# Side-chain swaps in a nanobody directed at the protease Prp

A surface that mixes aromatic and aliphatic groups with charged ones poses a chemical problem: a binder must cover the nonpolar parts while leaving the polar parts with hydrogen-bond partners or access to water. Such a patch, made of strands, loops and a helix, lies on the ribosomal processing cysteine protease Prp from an unclassified Candidatus Arthromitus. All structures and binding changes described here are computational predictions, not observations.

The target sequence is: MINVELIYNEDKLFGFKVYGHSGYDVSGRDIVCAAVSSVTQSVIVGLDKVICNKFYLRIDNKKPLIHVDVSNYNEEDMEKAQILLQTFKYTLKELVDEYKDYVKIEMKEDKKDEI

The starting nanobody is: QVQLQESGGGLVQPGGSLRLSCSASGSDVVIVAMGWYRQALGKQRELVANIFGERRANYIDSVKGRFTISRDNAKNMVYLQMNSLKPEDTAVYFCNAVPAYNSDTGRNEDYWGQGTQVTVSS

Modelled complex:
């Protein structure tokens, strides 16, 4: 199963993690893995080339894991990033609806540390 | 190339407090996240806390409510305020810095400090 964690605070998305394997088919023929990968890469390209490359990106091909965080963005770039991140969220929700056994999304609230 | 220098470690009694500081110096590399890891004798290095930008802090469960991470991007400084220290917090604490991804070079390797010893004992 591919796991997607969307990291948010209040009404803003700050990033995501994508990890795991869909198990839909073998490597090279797994259309679920290909769809999630393409959507994820599109967001990363948008952040890097269209908005601002000053964001956190970690890719681990062994786990696998992709981790993106835009908390270093200023207010203007953060607002632009919301368009990409919200589009990512809703696009992946459609994939979850079609491939329920192979992709899941969790919303992870990032609350300020009060204690 | 970025160099990290930790300070603020030492010996303290249980229940005491320490404040770790880490300064980043060197080239014009944009640092997008900073953090603290620790390594106790005979154990693997583990994350303690990190902060993305100046706003999004994360902590391991064992230090929540006792430790506070903060970052001053203008000074390239990160701090770890450690309160209510316990013997199990004894470790070498390492500063970590994560540079902005550069798709042209493919580089995404972190920078690490040399570590500062924290010892909590009666």
């Amino acid at each position: 199963m591919i796991n997607v964690e969307l990291i948010y605070n209040e009404d803003k998305l700050f990033g995501f993690k994508v990890y795991g394997h869909s198990g839909y088919d073998v490597s090279g023929r797994d259309i679920v893995c290909a769809a999630v990968s393409s959507v994820t890469q599109s967001v990363i390209v948008g952040l890097d080339k269209v908005i601002c490359n000053k964001f956190y990106l970690r890719i681990d091909n062994k786990k696998p894991l992709i981790h993106v965080d835009v908390s270093n963005y200023n207010e203007e770039d953060m607002e632009k990033a919301q368009i990409l991140l919200q589009t990512f969220k809703y696009t992946l929700k459609e994939l979850v609806d079609e491939y329920k056994d192979y992709v899941k999304i969790e919303m992870k609230e990032d609350k300020k540390d009060e204690i | 190339q970025v160099q990290l220098q930790e300070s603020g470690g030492g010996l303290v009694q249980p229940g005491g407090s320490l404040r770790l500081s880490c300064s980043a110096s060197g080239s014009d590399v944009v640092i997008v996240a900073m953090g603290w890891y620790r390594q106790a004798l005979g154990k693997q290095r583990e994350l303690v806390a990190n902060i993305f930008g100046e706003r999004r802090a994360n902590y391991i469960d064992s230090v929540k409510g006792r430790f506070t991470i903060s970052r001053d991007n203008a000074k390239n400084m990160v701090y770890l305020q450690m309160n209510s220290l316990k013997p199990e917090d004894t470790a070498v604490y390492f500063c970590n810095a994560v540079p902005a991804y550069n798709s042209d070079t493919g580089r995404n390797e972190d920078y690490w400090g040399q570590g500062t010893q924290v010892t909590v004992s009666s």

Numbering is sequential along each chain, without an antibody scheme. Each mutant is built from and compared with the parent sequence, meaning the best design so far. Headings name binder residues.

## Alanine 100 to asparagine, glutamate 109 to proline, aspartate 110 to glutamate

Put simply, these swaps are predicted to make the binder stick more tightly, and the mutant becomes the parent sequence. In CDR3, Asn100 rests against target Asn53 and Lys54, which alanine only grazed. Pro109 makes no steady contact, and Glu110 preserves a salt bridge to target Arg58.

Nearby, the binder's Tyr101 backbone gains hydrogen bonds to target Asn53, and its Asn108 bonds to the target's Phe55 backbone, although its Ser103 loses a bond to target Lys49. A better-seated loop may explain the gain, but no single swap can be credited.

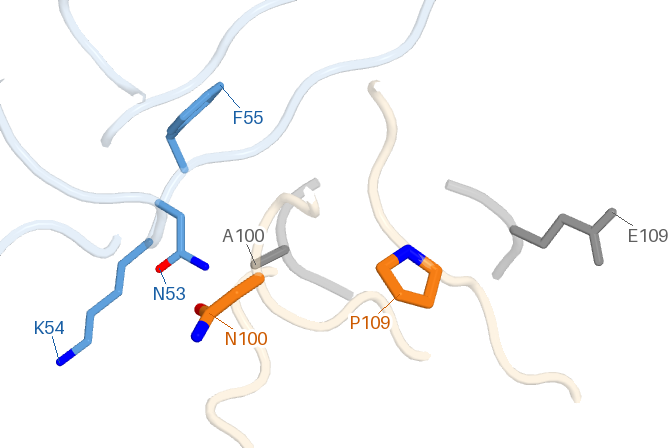
Alanine 100 to asparagine and glutamate 109 to proline, with old side chains gray, new ones orange and target Asn53, Lys54 and Phe55 blue. Each close-up shows one of several predicted models, with close polar atoms joined by dashes; a bond that most other predictions lack is treated as absent in the text.

## Phenylalanine 52 to glutamine, glycine 53 to glutamine, glycine 106 to serine

Predicted affinity declines sharply from the parent sequence, and no reliable complex emerges. In CDR2, Phe52 lay against target Tyr56, His67 and Asp69, and polar glutamine may cover the tyrosine poorly. Both glycines skimmed the target, where added side chains could cause crowding.

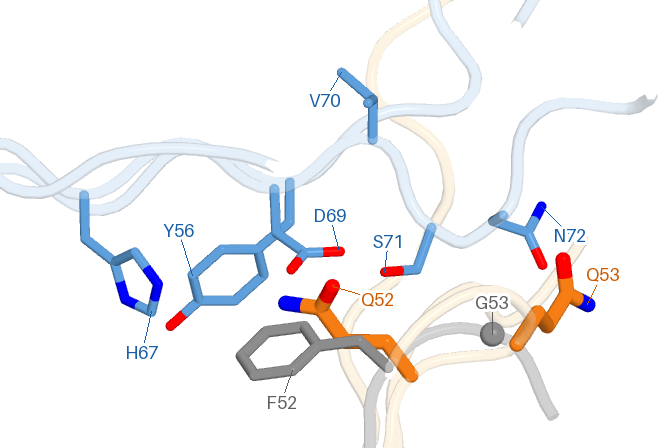
Glutamines at 52 and 53, overlaid on the parent's pose near target Tyr56, Asp69 and Ser71.

## Phenylalanine 52 to isoleucine, asparagine 100 to glycine

The binder bearing these swaps is predicted to underperform the parent sequence. Ile52 still meets target Tyr56 and Asp69 but no longer reaches His67. Gly100, lacking a side chain, only brushes target Asn53 and Lys54. Either loss could be responsible.

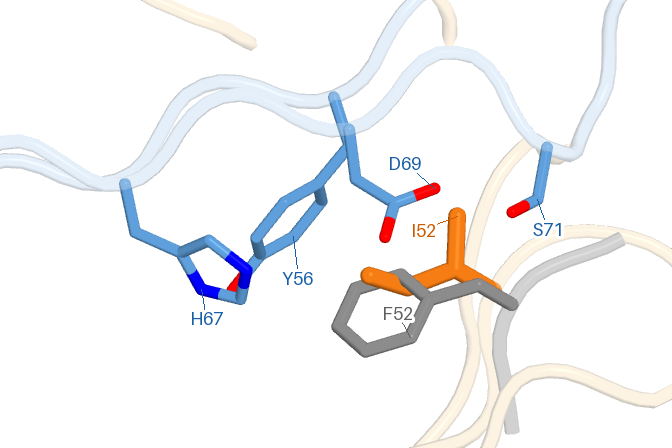
Phenylalanine 52 to isoleucine, beside target Tyr56, His67 and Asp69.

## Arginine 56 to serine, tyrosine 101 to serine, serine 103 to asparagine

This trio is predicted to make the binder stick far less tightly, with no dependable placement. Binder Arg56 formed a salt bridge with target Asp69, Tyr101 covered target Asp48, Phe55 and Leu57, and Ser103 was marginal. Shrinking large side chains in two loops at once may remove too much contact.

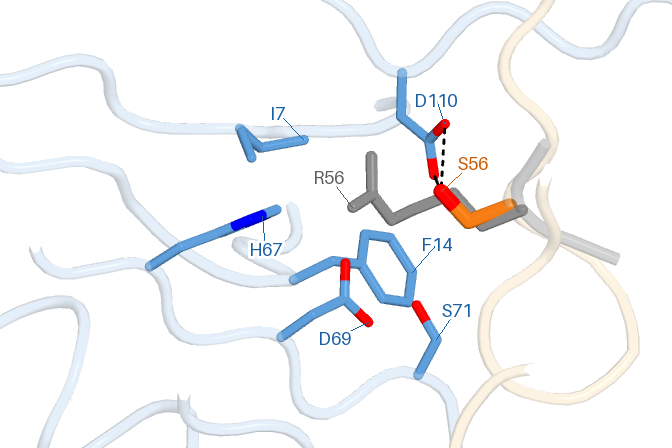
Arginine 56 to serine, near target Ile7, Asp69 and Asp110.

## Arginine 56 to threonine, tyrosine 101 to isoleucine

Modelled affinity declines from the parent sequence. Thr56 trades the Asp69 salt bridge for hydrogen bonds to target Ser71 and Asp110. Ile101 keeps the backbone bonds to target Asn53 and the contacts with Phe55 and Leu57, but loses Asp48, suggesting that it covers only part of tyrosine's footprint. A new bond from binder Asn100 to target Asn53 evidently does not compensate.

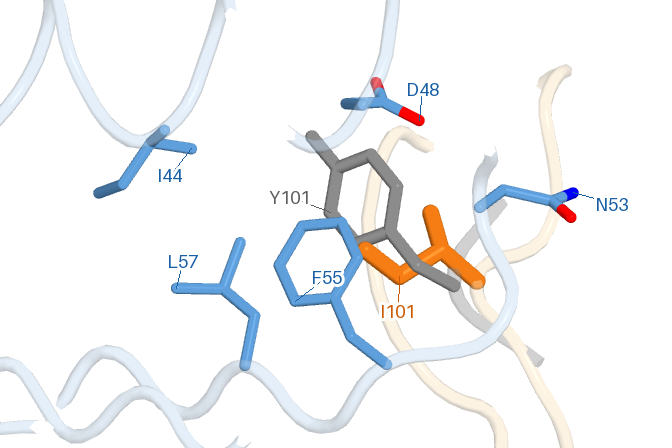
Tyrosine 101 to isoleucine, among target Asp48, Asn53, Phe55 and Leu57.

## Alanine 57 to threonine, aspartate 104 to glutamate

The binder bearing this pair is predicted to outperform the parent sequence and replaces it. Thr57 in CDR2 gains only glancing contact with target Asp110 and Asp113, while neither acid at 104 steadily engages the target. The contacts do not explain the improvement.

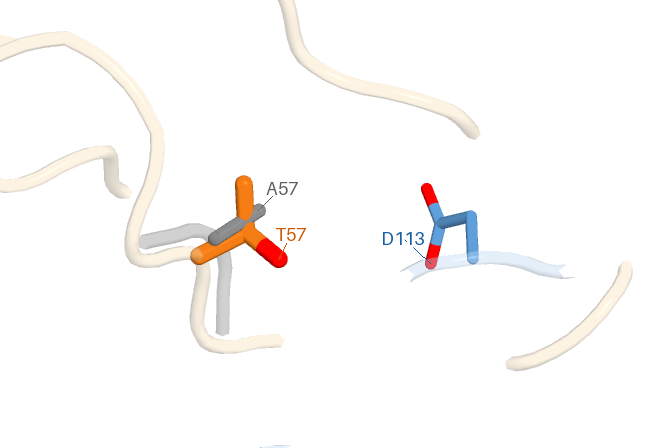
Alanine 57 to threonine, with target Asp113.

## Phenylalanine 52 to leucine, tyrosine 59 to arginine, serine 103 to arginine

Put simply, these swaps are expected to loosen binding. Arg103 forms a salt bridge with target Asp48 and Arg59 reaches target Ile115, but Leu52 gives up target His67, and binder Val32 loses target Phe55. An exposed salt bridge competes with water and may add too little to offset other changes.

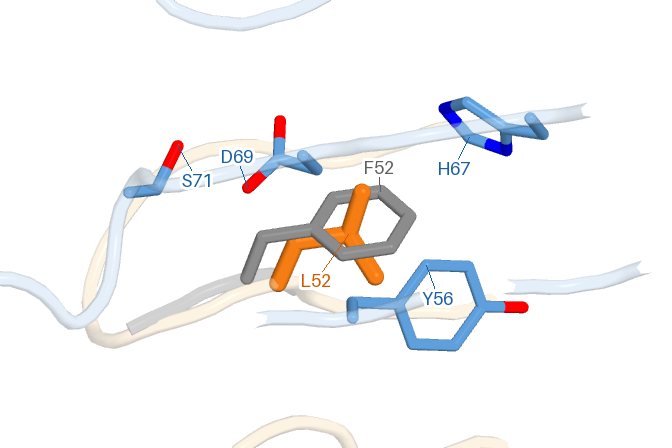
Phenylalanine 52 to leucine, beside target Tyr56, His67 and Asp69.

## Phenylalanine 52 to leucine, tyrosine 101 to leucine, glycine 106 to threonine

Computed affinity falls steeply, and the binder's position becomes uncertain. The leucines preserve hydrophobicity but not the flat rings that faced target Tyr56 and Phe55. Thr106 also adds bulk where glycine skimmed target Leu57.

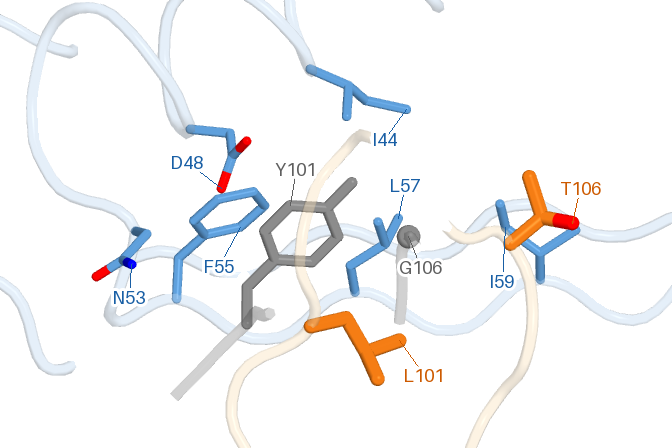
Tyrosine 101 to leucine and glycine 106 to threonine, near target Phe55, Leu57 and Ile59.

## Tyrosine 101 to lysine, asparagine 108 to tyrosine

This mutant is predicted to underperform the parent sequence badly, without a credible docking. Lysine puts a charge where the ring met target Phe55 and Leu57. The Asn108 amide bonded to the backbone of those same residues, an arrangement that bulky tyrosine is unlikely to reproduce.

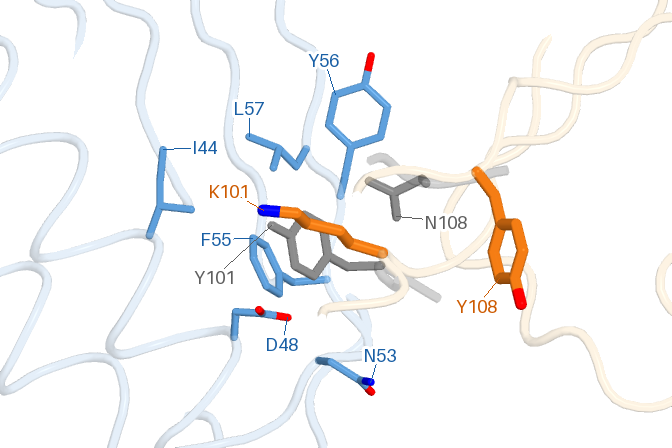
Tyrosine 101 to lysine and asparagine 108 to tyrosine, along target Phe55, Tyr56 and Leu57.

## Asparagine 100 to isoleucine, tyrosine 101 to threonine

These swaps are predicted to weaken the binder's hold greatly, leaving its placement unresolved. Both introduce β-branched side chains, which restrict the backbone and could disturb the segment bonded to target Asn53. Threonine also has little of tyrosine's reach.

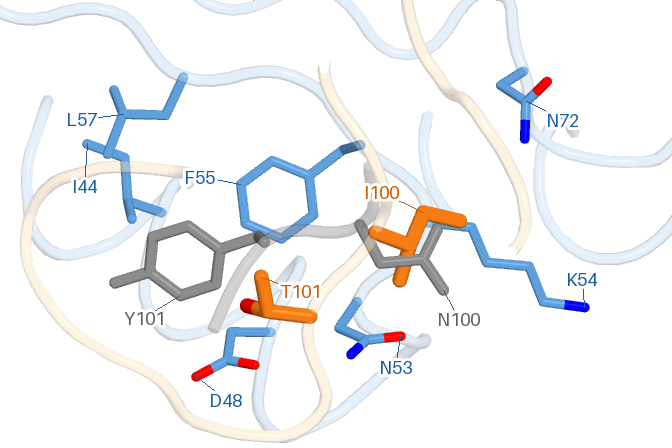
Isoleucine at 100 and threonine at 101, overlaid on the parent's pose near target Asn53, Lys54 and Phe55.

## Phenylalanine 52 to alanine, glycine 53 to serine, serine 103 to threonine

Predicted affinity drops far below that of the parent sequence, and no trustworthy complex results. Alanine probably leaves target Tyr56 poorly covered, while the other swaps enlarge residues at the fringe, near target Ser71 and Asp48 respectively.

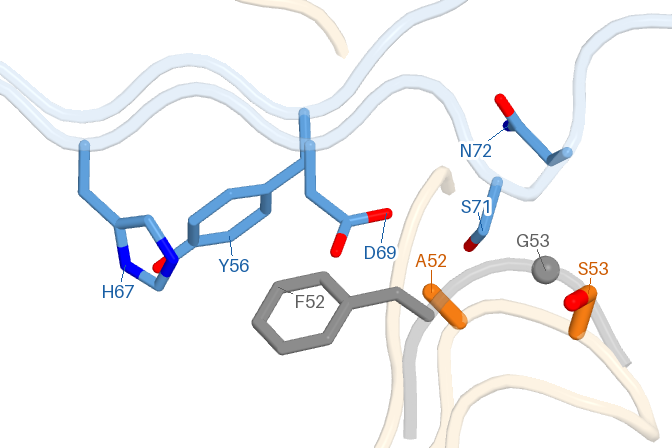
Phenylalanine 52 to alanine and glycine 53 to serine, near target Tyr56, Ser71 and Asn72.

## Phenylalanine 52 to isoleucine, glycine 53 to threonine, tyrosine 101 to arginine

The binder bearing these swaps fares much worse in prediction and has no well-defined orientation. An earlier Ile52 mutant still docked, so suspicion falls on crowding by Thr53 or on the charge of Arg101 beside target Phe55 and Leu57.

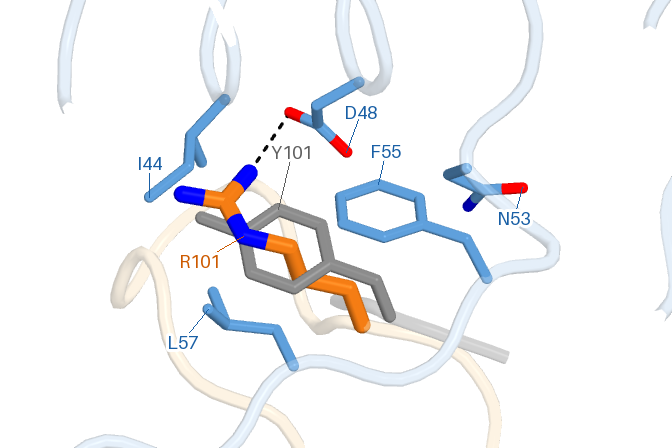
Tyrosine 101 to arginine, among target Asp48, Phe55 and Leu57.

## Valine 32 to isoleucine, valine 98 to proline, asparagine 100 to arginine

Put simply, this combination is expected to stick far less tightly, and it cannot be placed with confidence. Both valines, in CDR1 and CDR3, touched target Tyr56. Isoleucine is a conservative replacement, whereas proline may distort CDR3 and Arg100 brings positive charge toward target Lys54.

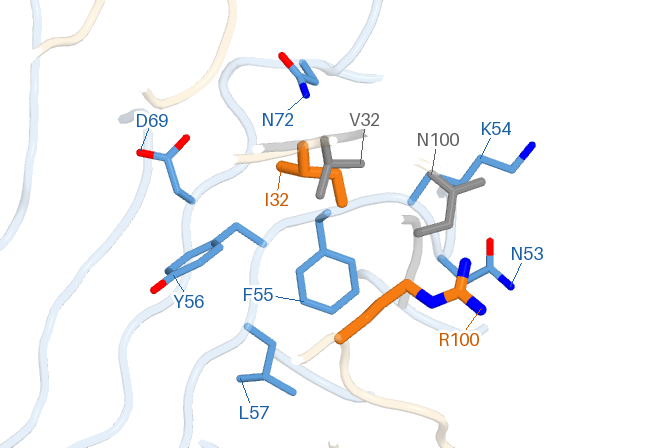
Valine 32 to isoleucine and asparagine 100 to arginine, around target Lys54, Phe55 and Tyr56.

## Valine 98 to leucine, asparagine 108 to valine

Modelled affinity declines heavily, with no convincing bound arrangement. Valine's side chain cannot make the hydrogen bonds that Asn108 offered the target's Phe55 and Leu57 backbone. Leu98 may also fit differently against target Tyr56.

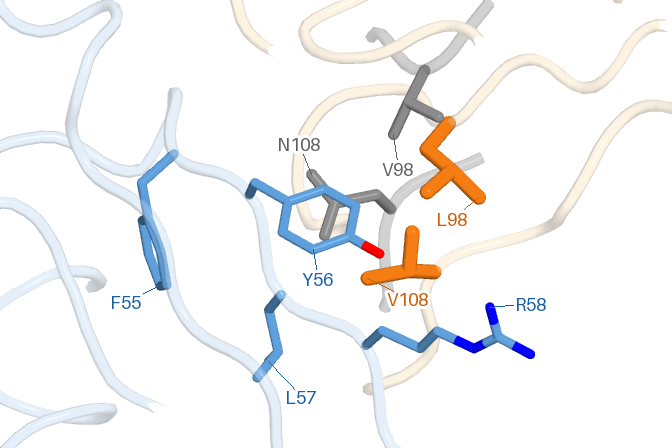
Valine 98 to leucine and asparagine 108 to valine, along target Phe55, Tyr56 and Leu57.

## Phenylalanine 52 to serine, arginine 56 to threonine, asparagine 100 to isoleucine

This mutant is predicted to trail the parent sequence by a wide margin, and its docking is unreliable. It removes the ring beside target Tyr56, the salt bridge to Asp69 and the amide near Asn53. Their separate costs cannot be resolved.

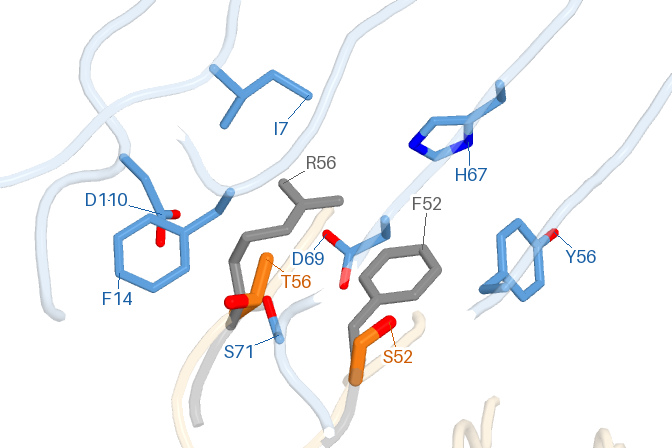
Serine at 52 and threonine at 56, overlaid on the parent's pose near target Tyr56, His67 and Asp69.

## Valine 30 to threonine, phenylalanine 52 to isoleucine, tyrosine 101 to glutamate

These swaps are computed to make the binder stick much less tightly, with no settled position. Thr30 adds polarity where valine touched target Lys54, and Ile52 again removes a ring. The likelier liability is Glu101, a negative charge near target Asp48 and the nonpolar Phe55 and Leu57.

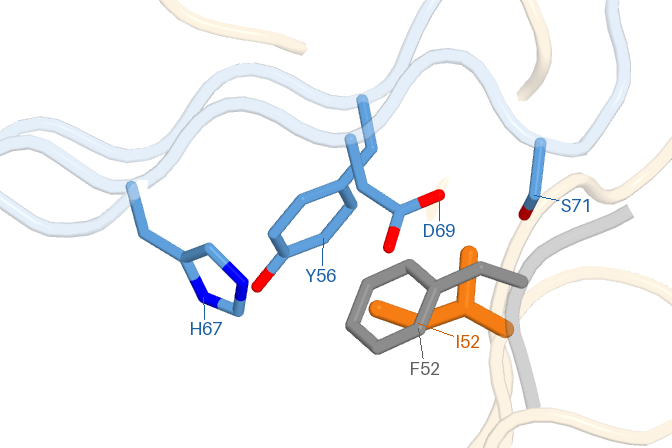
Phenylalanine 52 to isoleucine, near target Tyr56, His67 and Asp69.

## Valine 98 to tyrosine, tyrosine 101 to aspartate

Predicted affinity shows a large decline. Tyr98 keeps contact with target Tyr56 and adds a hydrogen bond to Arg58, but Asp101 makes no steady contact. Binder Asn100 loses target Asn53, and binder Asn108 loses its bond to target Phe55 while gaining a backbone bond with Leu57. The short acid plausibly pulls this part of CDR3 away.

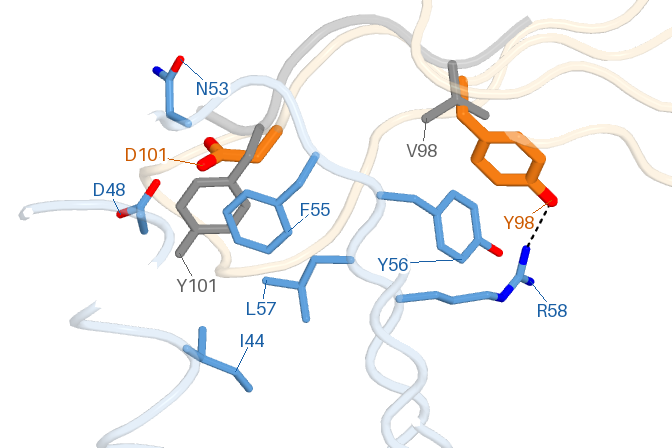
Valine 98 to tyrosine and tyrosine 101 to aspartate, near target Asp48, Tyr56 and Arg58.

## Valine 32 to isoleucine, phenylalanine 52 to isoleucine, arginine 56 to serine

The binder bearing these swaps is predicted to outperform the parent sequence and is carried forward. Ile32 keeps target Phe55, Tyr56 and Asn72 while releasing Lys54, and Ile52 keeps Tyr56 and Asp69 but not His67. Ser56 replaces arginine's broader contacts and salt bridge with a hydrogen bond to target Asp69. Binder Asn50 and Asn58 gain hydrogen bonds to target Tyr56 and Lys17, respectively.

Smaller side chains may let CDR2 settle closer. Each swap appeared earlier in a poorer mutant, so its value appears to depend on the accompanying changes.

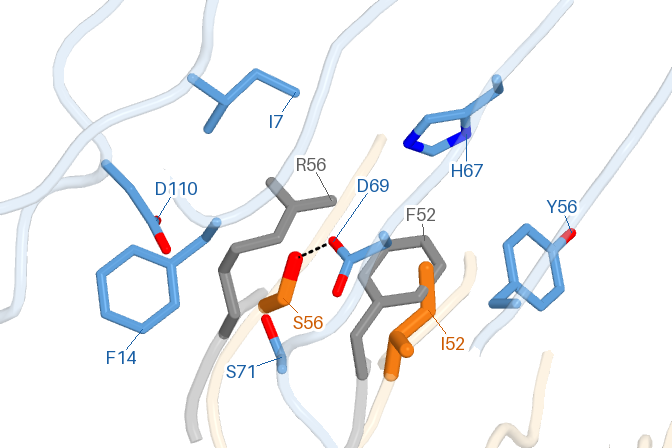
Phenylalanine 52 to isoleucine and arginine 56 to serine, near target Tyr56, His67 and Asp69.

## The resulting design and the demands of the site

This last mutant is the best overall, with a confidently modelled interface and far better predicted binding than the starting nanobody. It carries Ile32, Ile52, Ser56, Thr57, Asn100, Glu104, Pro109 and Glu110.

Its sequence is: QVQLQESGGGLVQPGGSLRLSCSASGSDVVIIAMGWYRQALGKQRELVANIIGERSTNYIDSVKGRFTISRDNAKNMVYLQMNSLKPEDTAVYFCNAVPNYNSETGRNPEYWGQGTQVTVSS

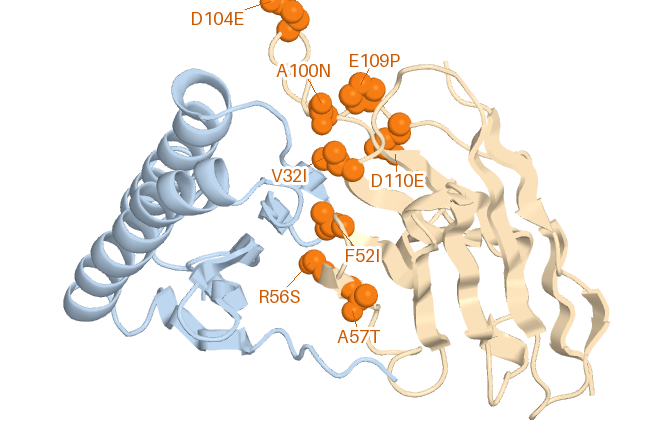
The final complex, with the target pale blue, the binder pale orange and side chains that differ from the start as orange spheres.

The predictions favor a nonpolar collar around target Tyr56, supplied by binder Ile32, Ala33, Ile52 and Val98, with Asn50 bonding to the tyrosine. Position 52 need not be aromatic, and target Asp69 can be served by a small hydroxyl at 56 in this setting.

In CDR3, they favor Tyr101 spanning target Asp48, Asn53, Phe55 and Leu57, with Asn100 beside target Asn53 and Lys54, Ser103 bonding to target Asp48, and the Asn108 amide reaching the target backbone. They disfavor small or polar residues at 52, charge or loss of the ring at 101, and replacement of Gly53, Val98, Asn100, Gly106 or Asn108. Because no swap is tested alone, these preferences remain inferences from combinations.